Student: The target is a DUF3846 domain-containing protein from Xanthocytophaga, possibly just one domain of it, and the binder is a 79-residue minibinder.

Target sequence: MNTIQAIKIDVATQSVYIVDIPEDDTLDSFYKHINCDTVSHFNLDDYHGCYVDDEGLYRDHPGYWSLSGFRQPIAGNGIIAGADPMGNTASAKRNFIDWVKENITFYKECEEEPAITFLS

Starting design: MKYRELEISLVANDDERASEFIEENREEIMEIREEVREEAGDMTIPKIAIRARERFRELFAEKGFDDPSGFQVWIRARR

A model of the two together, with the target as the first chain:
Amino acid sequence: MNTIQAIKIDVATQSVYIVDIPEDDTLDSFYKHINCDTVSHFNLDDYHGCYVDDEGLYRDHPGYWSLSGFRQPIAGNGIIAGADPMGNTASAKRNFIDWVKENITFYKECEEEPAITFLS
Amino acid sequence: MKYRELEISLVANDDERASEFIEENREEIMEIREEVREEAGDMTIPKIAIRARERFRELFAEKGFDDPSGFQVWIRARR
């Protein structure tokens, strides 16, 4: 069985680490790691995307996080993976976790309205 | 379609120029969102994101907006 290596943002432990994700079950694995029914996805660059709980501010999560240069905070765990030009989920690049660790801030509380406003 | 709910959004990254662009071009942005949503079919989330970025970058070029780094594309998906 082939796996990809994704970067997990873990709000319970306030840590960032690699997880192995089965290549043939990536989306279901992301829902599980984030513990949600609906995901939001946004790109961090042309290759890396981040999956988060779309309804995270309405759910009971142990914490929040933000990345420098991006709007939020985000509630609950996050998963970062790459994607090839055909849209197949792929491993994060080897050194990207270092960037995440250098740019992430964790919080225990957030008093803002849901962080992301979707144009509808 | 693969998702029960699918929504595509263009969001500004704490950038006043990007925010103003979105406000000024809301109608065309909404058209692009709908077009990509209709194309989505069985596409993966990353593929939808790639397609949306391509379409929004065409709009940026058309409007003379020279720095797309102030924007994000967000894909909301419910299984």

What is the site like?

Tutor: It centres on a target strand running from T38 to N43. The binder's second strand pairs with it through backbone hydrogen bonds, while the binder's second helix lies against target H41, Y51, A83, P85 and G87. Every structure and outcome here is computed, so nothing said about binding comes from a measurement.

Student: What happens in the first step, with I50Y and R76Q in the binder?

Tutor: The predicted effect is negative. In the second helix, I50 rests against target P85, whereas tyrosine finds no lasting partner. On the second strand, glutamine replaces the salt bridge to target D54 with a hydrogen bond and loses contact with target T38. Either change could be responsible.

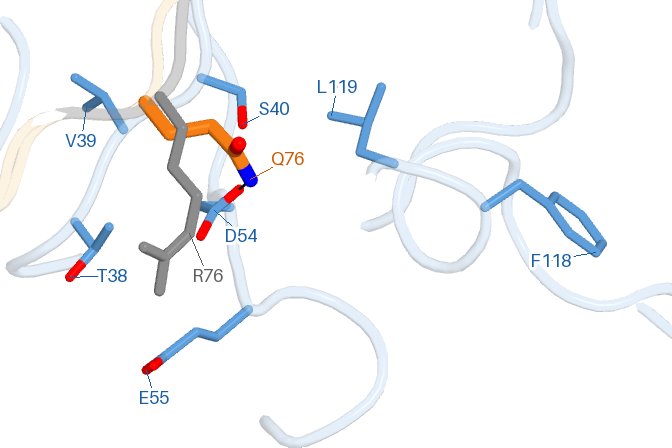
R76Q near target T38, D54 and E55, with the old side chain gray, the new one orange and target residues blue. In every panel, a dashed line is a polar contact in that particular model; only those that persist from model to model count as bonds in the text.

Student: What about I50N with V73L?

Tutor: This time the predicted effect is strongly negative. Polar asparagine only grazes target P85, whose ring probably suits a nonpolar partner. Binder position 73 skims the target strand both before and after, and binder R57 loses its salt bridge to target D46.

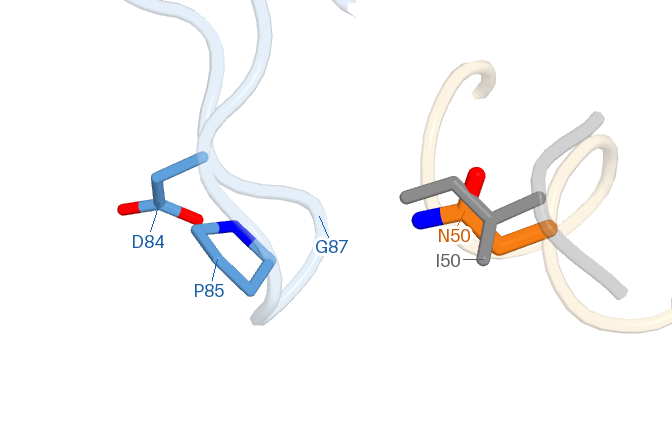
I50N beside target D84, P85 and G87.

Student: And A49M with A77E?

Tutor: They also have a strongly negative predicted effect. Methionine adds packing against target H41, F42 and N43. Binder position 77 stays paired with target V39 but loses its backbone hydrogen bond to target Y31, and binder R76 leaves target T38. Glutamate may be poorly suited to this already acidic site.

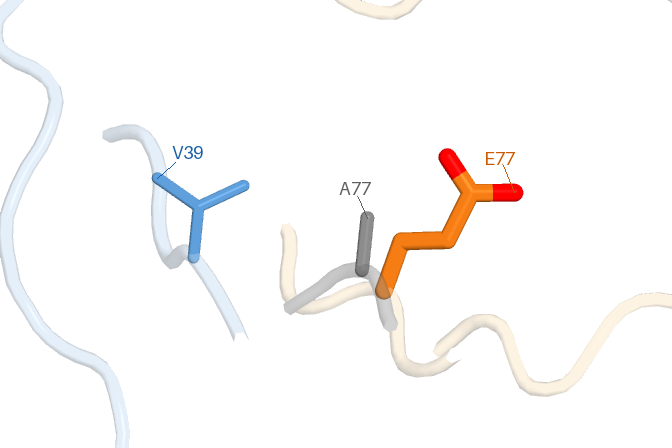
A77E next to target V39.

Student: How do R53K and R76F fare?

Tutor: The prediction is strongly negative. In the second helix, lysine gives up arginine's hydrogen bonds to target N43 and the target D46 backbone. Phenylalanine still lies against target T38 and D54 but cannot form the salt bridge. Both polar losses may count.

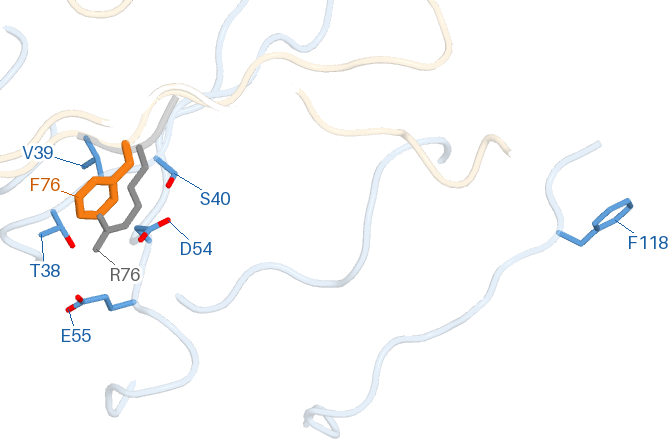
R76F with target T38, D54 and F118.

Student: What do N13L and A61E do?

Tutor: Their predicted effect is strongly positive, and both are carried into the best design so far. Binder loop residue N13 brushes target G69 and R71, while leucine has no stable contact; binder position 61, in the second helix, has none either way. Elsewhere, binder Y3 meets target L27, and binder R79 gains a backbone hydrogen bond to target Y31 and switches its salt bridge from target D28 to D37. Binder R57 loses target D46. The changed residues' own contacts do not explain the gain.

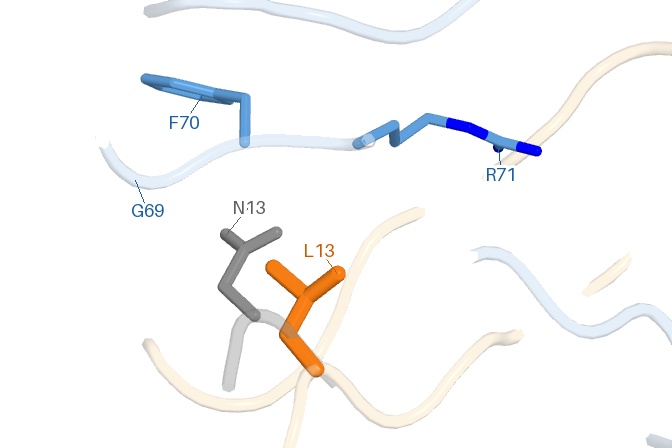
N13L near target G69, F70 and R71.

Student: From that design, what comes of R26K and R76Y?

Tutor: A strongly negative effect is predicted. Lysine, in the first helix, loses only faint contact with the target's tail. Tyrosine hydrogen-bonds to target E55 but gives up the target D54 salt bridge, plausibly a poor trade. Binder R79 also switches back from target D37 to D28.

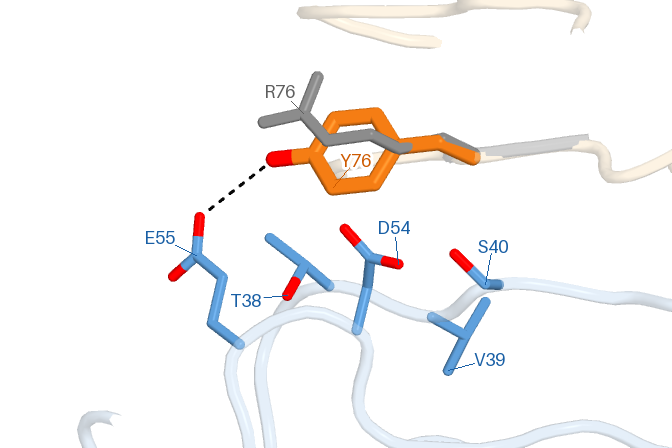
R76Y among target T38, D54 and E55.

Student: What about W74L and I75V?

Tutor: The predicted effect is positive, so both second-strand changes join the best design so far. Tryptophan lies against target S40, F42 and I116, whereas leucine settles against target F42 and F118, perhaps fitting those rings better. Valine keeps the backbone pairing with target H41. Neither change can take the credit alone.

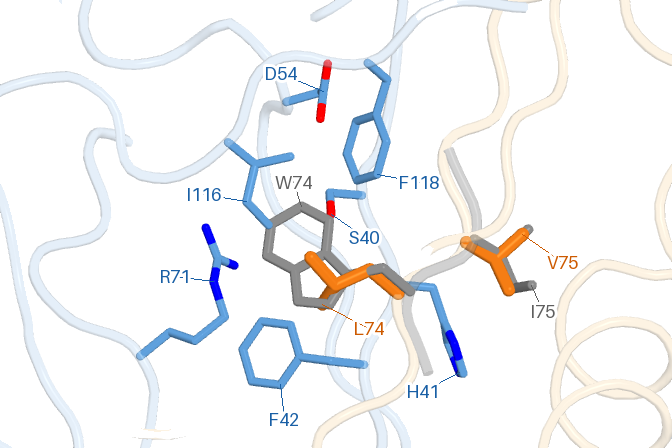
W74L and I75V with target H41, F42, I116 and F118.

Student: And V73F with R79L?

Tutor: Together they are strongly negative in the predictions. Phenylalanine, like valine, hardly engages the target. At the binder's end, leucine touches target L27 and Y31 but loses the backbone bond to that tyrosine, along with the salt bridge and backbone pairing to target D37. Nonpolar packing may not replace those links.

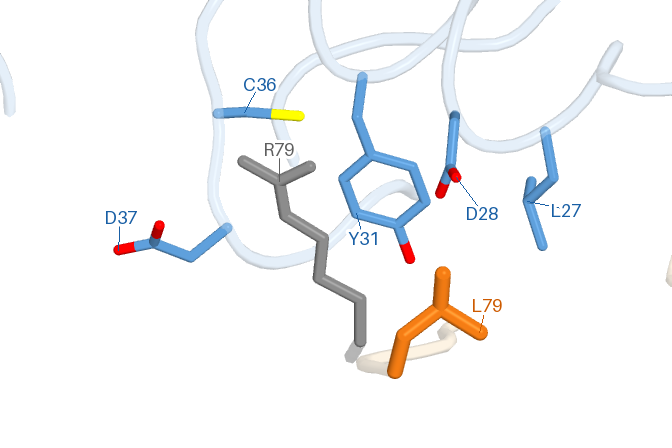
R79L near target L27, Y31 and D37.

Student: How does the step with D15S and I50M turn out?

Tutor: It is about neutral in predicted effect, so neither change is kept. Binder loop position 15 has no regular partner either way. Methionine preserves the target P85 contact and adds target A83 and G87, suggesting that a flexible nonpolar chain can stand in for isoleucine.

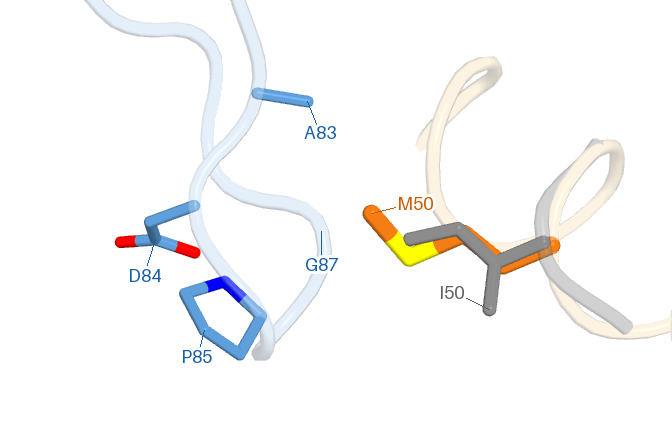
I50M beside target A83, P85 and G87.

Student: What follows from E7R and R76D?

Tutor: The predicted effect is negative. Arginine on the first strand reaches target F118, and aspartate hydrogen-bonds to target S40. However, aspartate also puts a negative charge beside target D54, probably turning attraction into repulsion. Binder R79 loses its salt bridge to target D37 too.

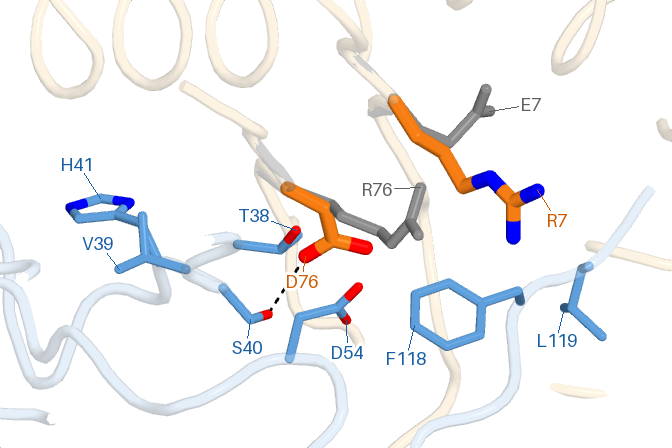
R76D and E7R with target S40, D54 and F118.

Student: What about Q72N and L74A?

Tutor: These come out roughly neutral and are not kept. Both shorter side chains lose target F42, but asparagine retains the hydrogen bond to the target N43 backbone, and alanine still touches target F118. Bulk seems dispensable here.

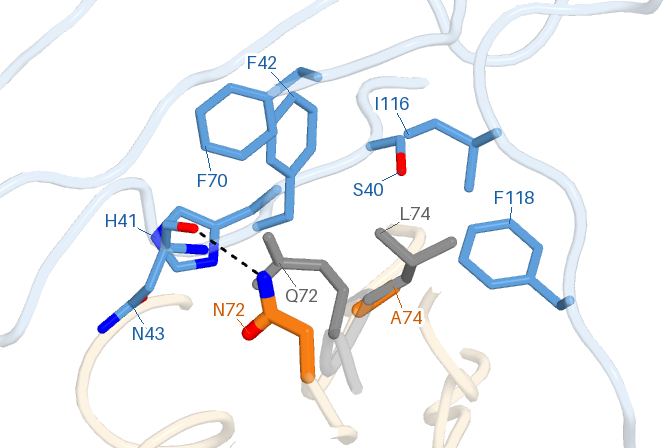
L74A and Q72N near target F42, N43 and F118.

Student: And E7L with V75S?

Tutor: The predictions show a negative effect. Leucine loses only a glancing contact with target S120, and serine maintains the backbone pairing with target H41, so contacts explain little. Serine's lower tendency to form strands may contribute.

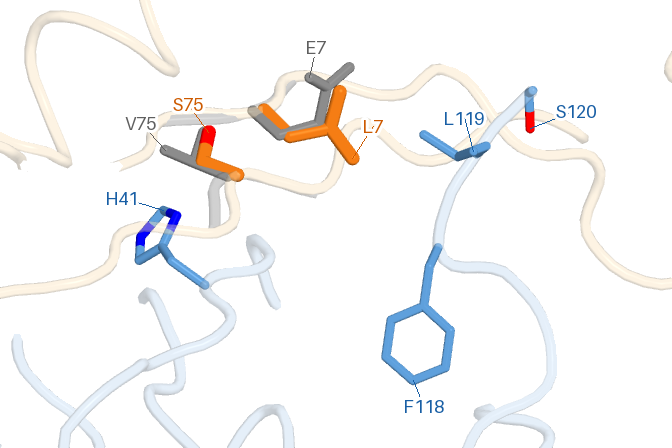
V75S and E7L with target H41, F118 and S120.

Student: Suppose L74A comes with Q72M instead?

Tutor: Then the predicted effect is negative. Methionine lies against target F42, F70 and F118 but lacks the hydrogen bond to the target N43 backbone. This design differs from the neutral Q72N and L74A variant only at binder position 72, which suggests that the bond is worth more than the added packing.

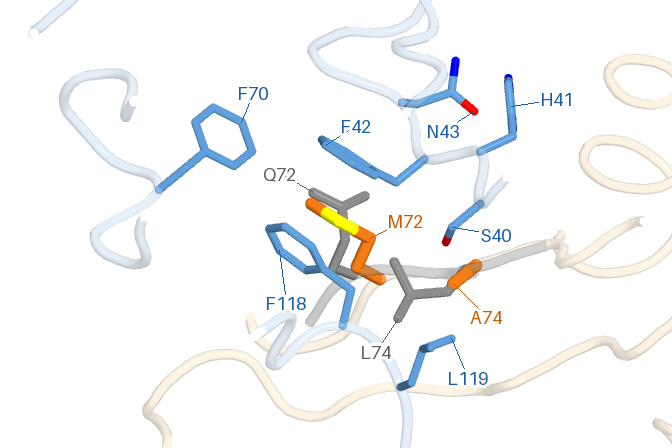
Q72M and L74A among target F42, N43, F70 and F118.

Student: What do S9K and P46G do?

Tutor: They have a strongly negative predicted effect. Binder position 9 has no lasting target contact either way. Near the start of the second helix, proline sits against target A83 and G87; glycine loses that fit, and binder I50 loses target P85. A more flexible backbone may unsettle the helix.

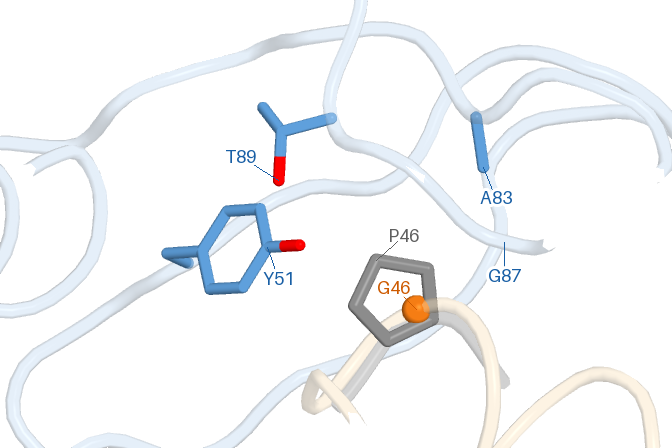
P46G near target Y51, A83 and G87.

Student: How about R76K and A77Q?

Tutor: The predicted effect is about neutral, and the best design so far stands. Lysine preserves the salt bridge to target D54, supporting the idea that positive charge matters there. Glutamine keeps alanine's backbone bonds to target Y31 and V39.

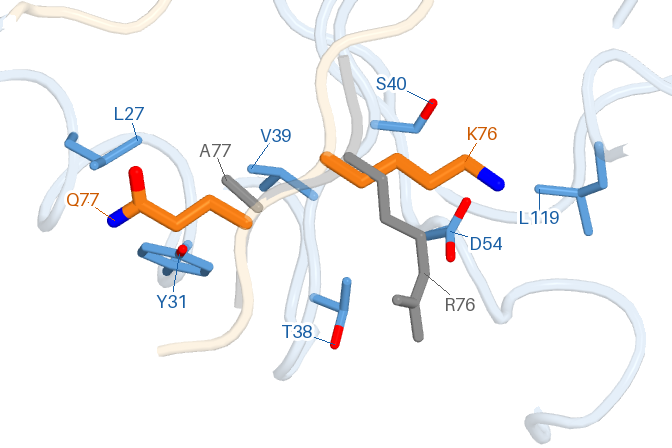
R76K and A77Q with target Y31, V39 and D54.

Student: And A49R with R57E?

Tutor: That step is predicted to be negative. Where alanine makes only slight contact, arginine hydrogen-bonds to target N43, but binder I50 comes away from target P85, perhaps because the larger residue shifts the helix. Binder position 57 has no stable target partner before or after.

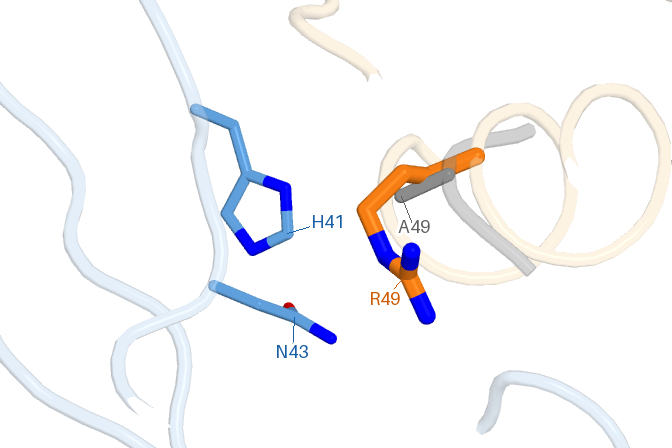
A49R beside target H41 and N43.

Student: What happens with V75L and R78Y?

Tutor: The predicted effect is strongly negative. Leucine keeps the backbone pairing with target H41, while tyrosine keeps arginine's contact with target T38 and adds target D37. These contacts leave the drop unexplained.

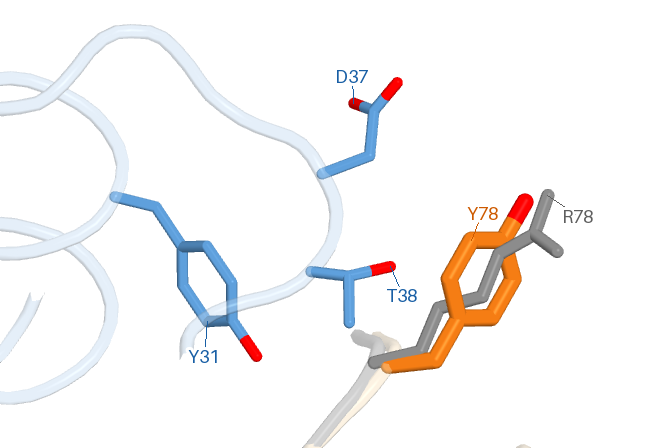
R78Y near target Y31, D37 and T38.

Student: What about R37K and R79Q?

Tutor: Here too the prediction is strongly negative. Binder position 37, in the first helix, has no consistent target contact. Glutamine retains target Y31 and hydrogen-bonds to target D28, but loses the salt bridge and backbone pairing with target D37. Binder R78 picks up a salt bridge to target D37, apparently without making up the loss.

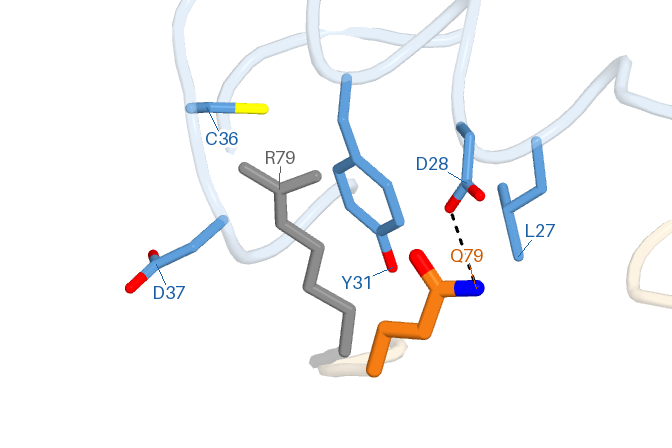
R79Q among target D28, Y31 and D37.

Student: Which design is best overall?

Tutor: The one carrying N13L, A61E, W74L and I75V. Their combined predicted effect is strongly positive relative to the start, and the interface is modelled with confidence.

Final design: MKYRELEISLVALDDERASEFIEENREEIMEIREEVREEAGDMTIPKIAIRARERFRELFEEKGFDDPSGFQVLVRARR

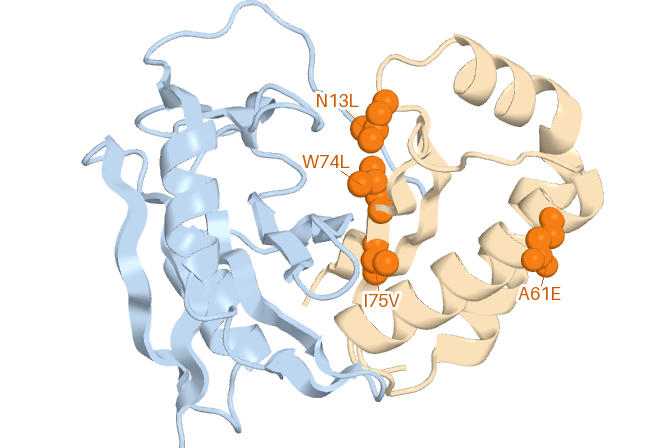
The whole final complex, with the target pale blue, the binder pale orange and side chains that differ from the start as orange spheres.

Student: So what does this target want from a binder?

Tutor: The predictions favor a binder strand whose backbone pairs with target H41, V39 and D37 through positions 75, 77 and 79. Along it, they favor an amide side chain at 72 for the target N43 backbone, leucine at 74 with valine at 75, a positive charge at 76 for target D54, and arginine at 79 for target Y31 and D37. In the binder's helix, they favor P46, isoleucine or methionine at 50 against target P85, and R53 for target N43. Binder L13 and E61 help as a pair, apparently indirectly.

Because the changes come in pairs, most individual preferences are inferences. With that caution, the predictions argue against uncharged or acidic residues at binder position 76, glutamate at 77, glycine at 46, methionine at 72, larger residues at 49 or 73, and trading the strand's polar links for extra nonpolar contact.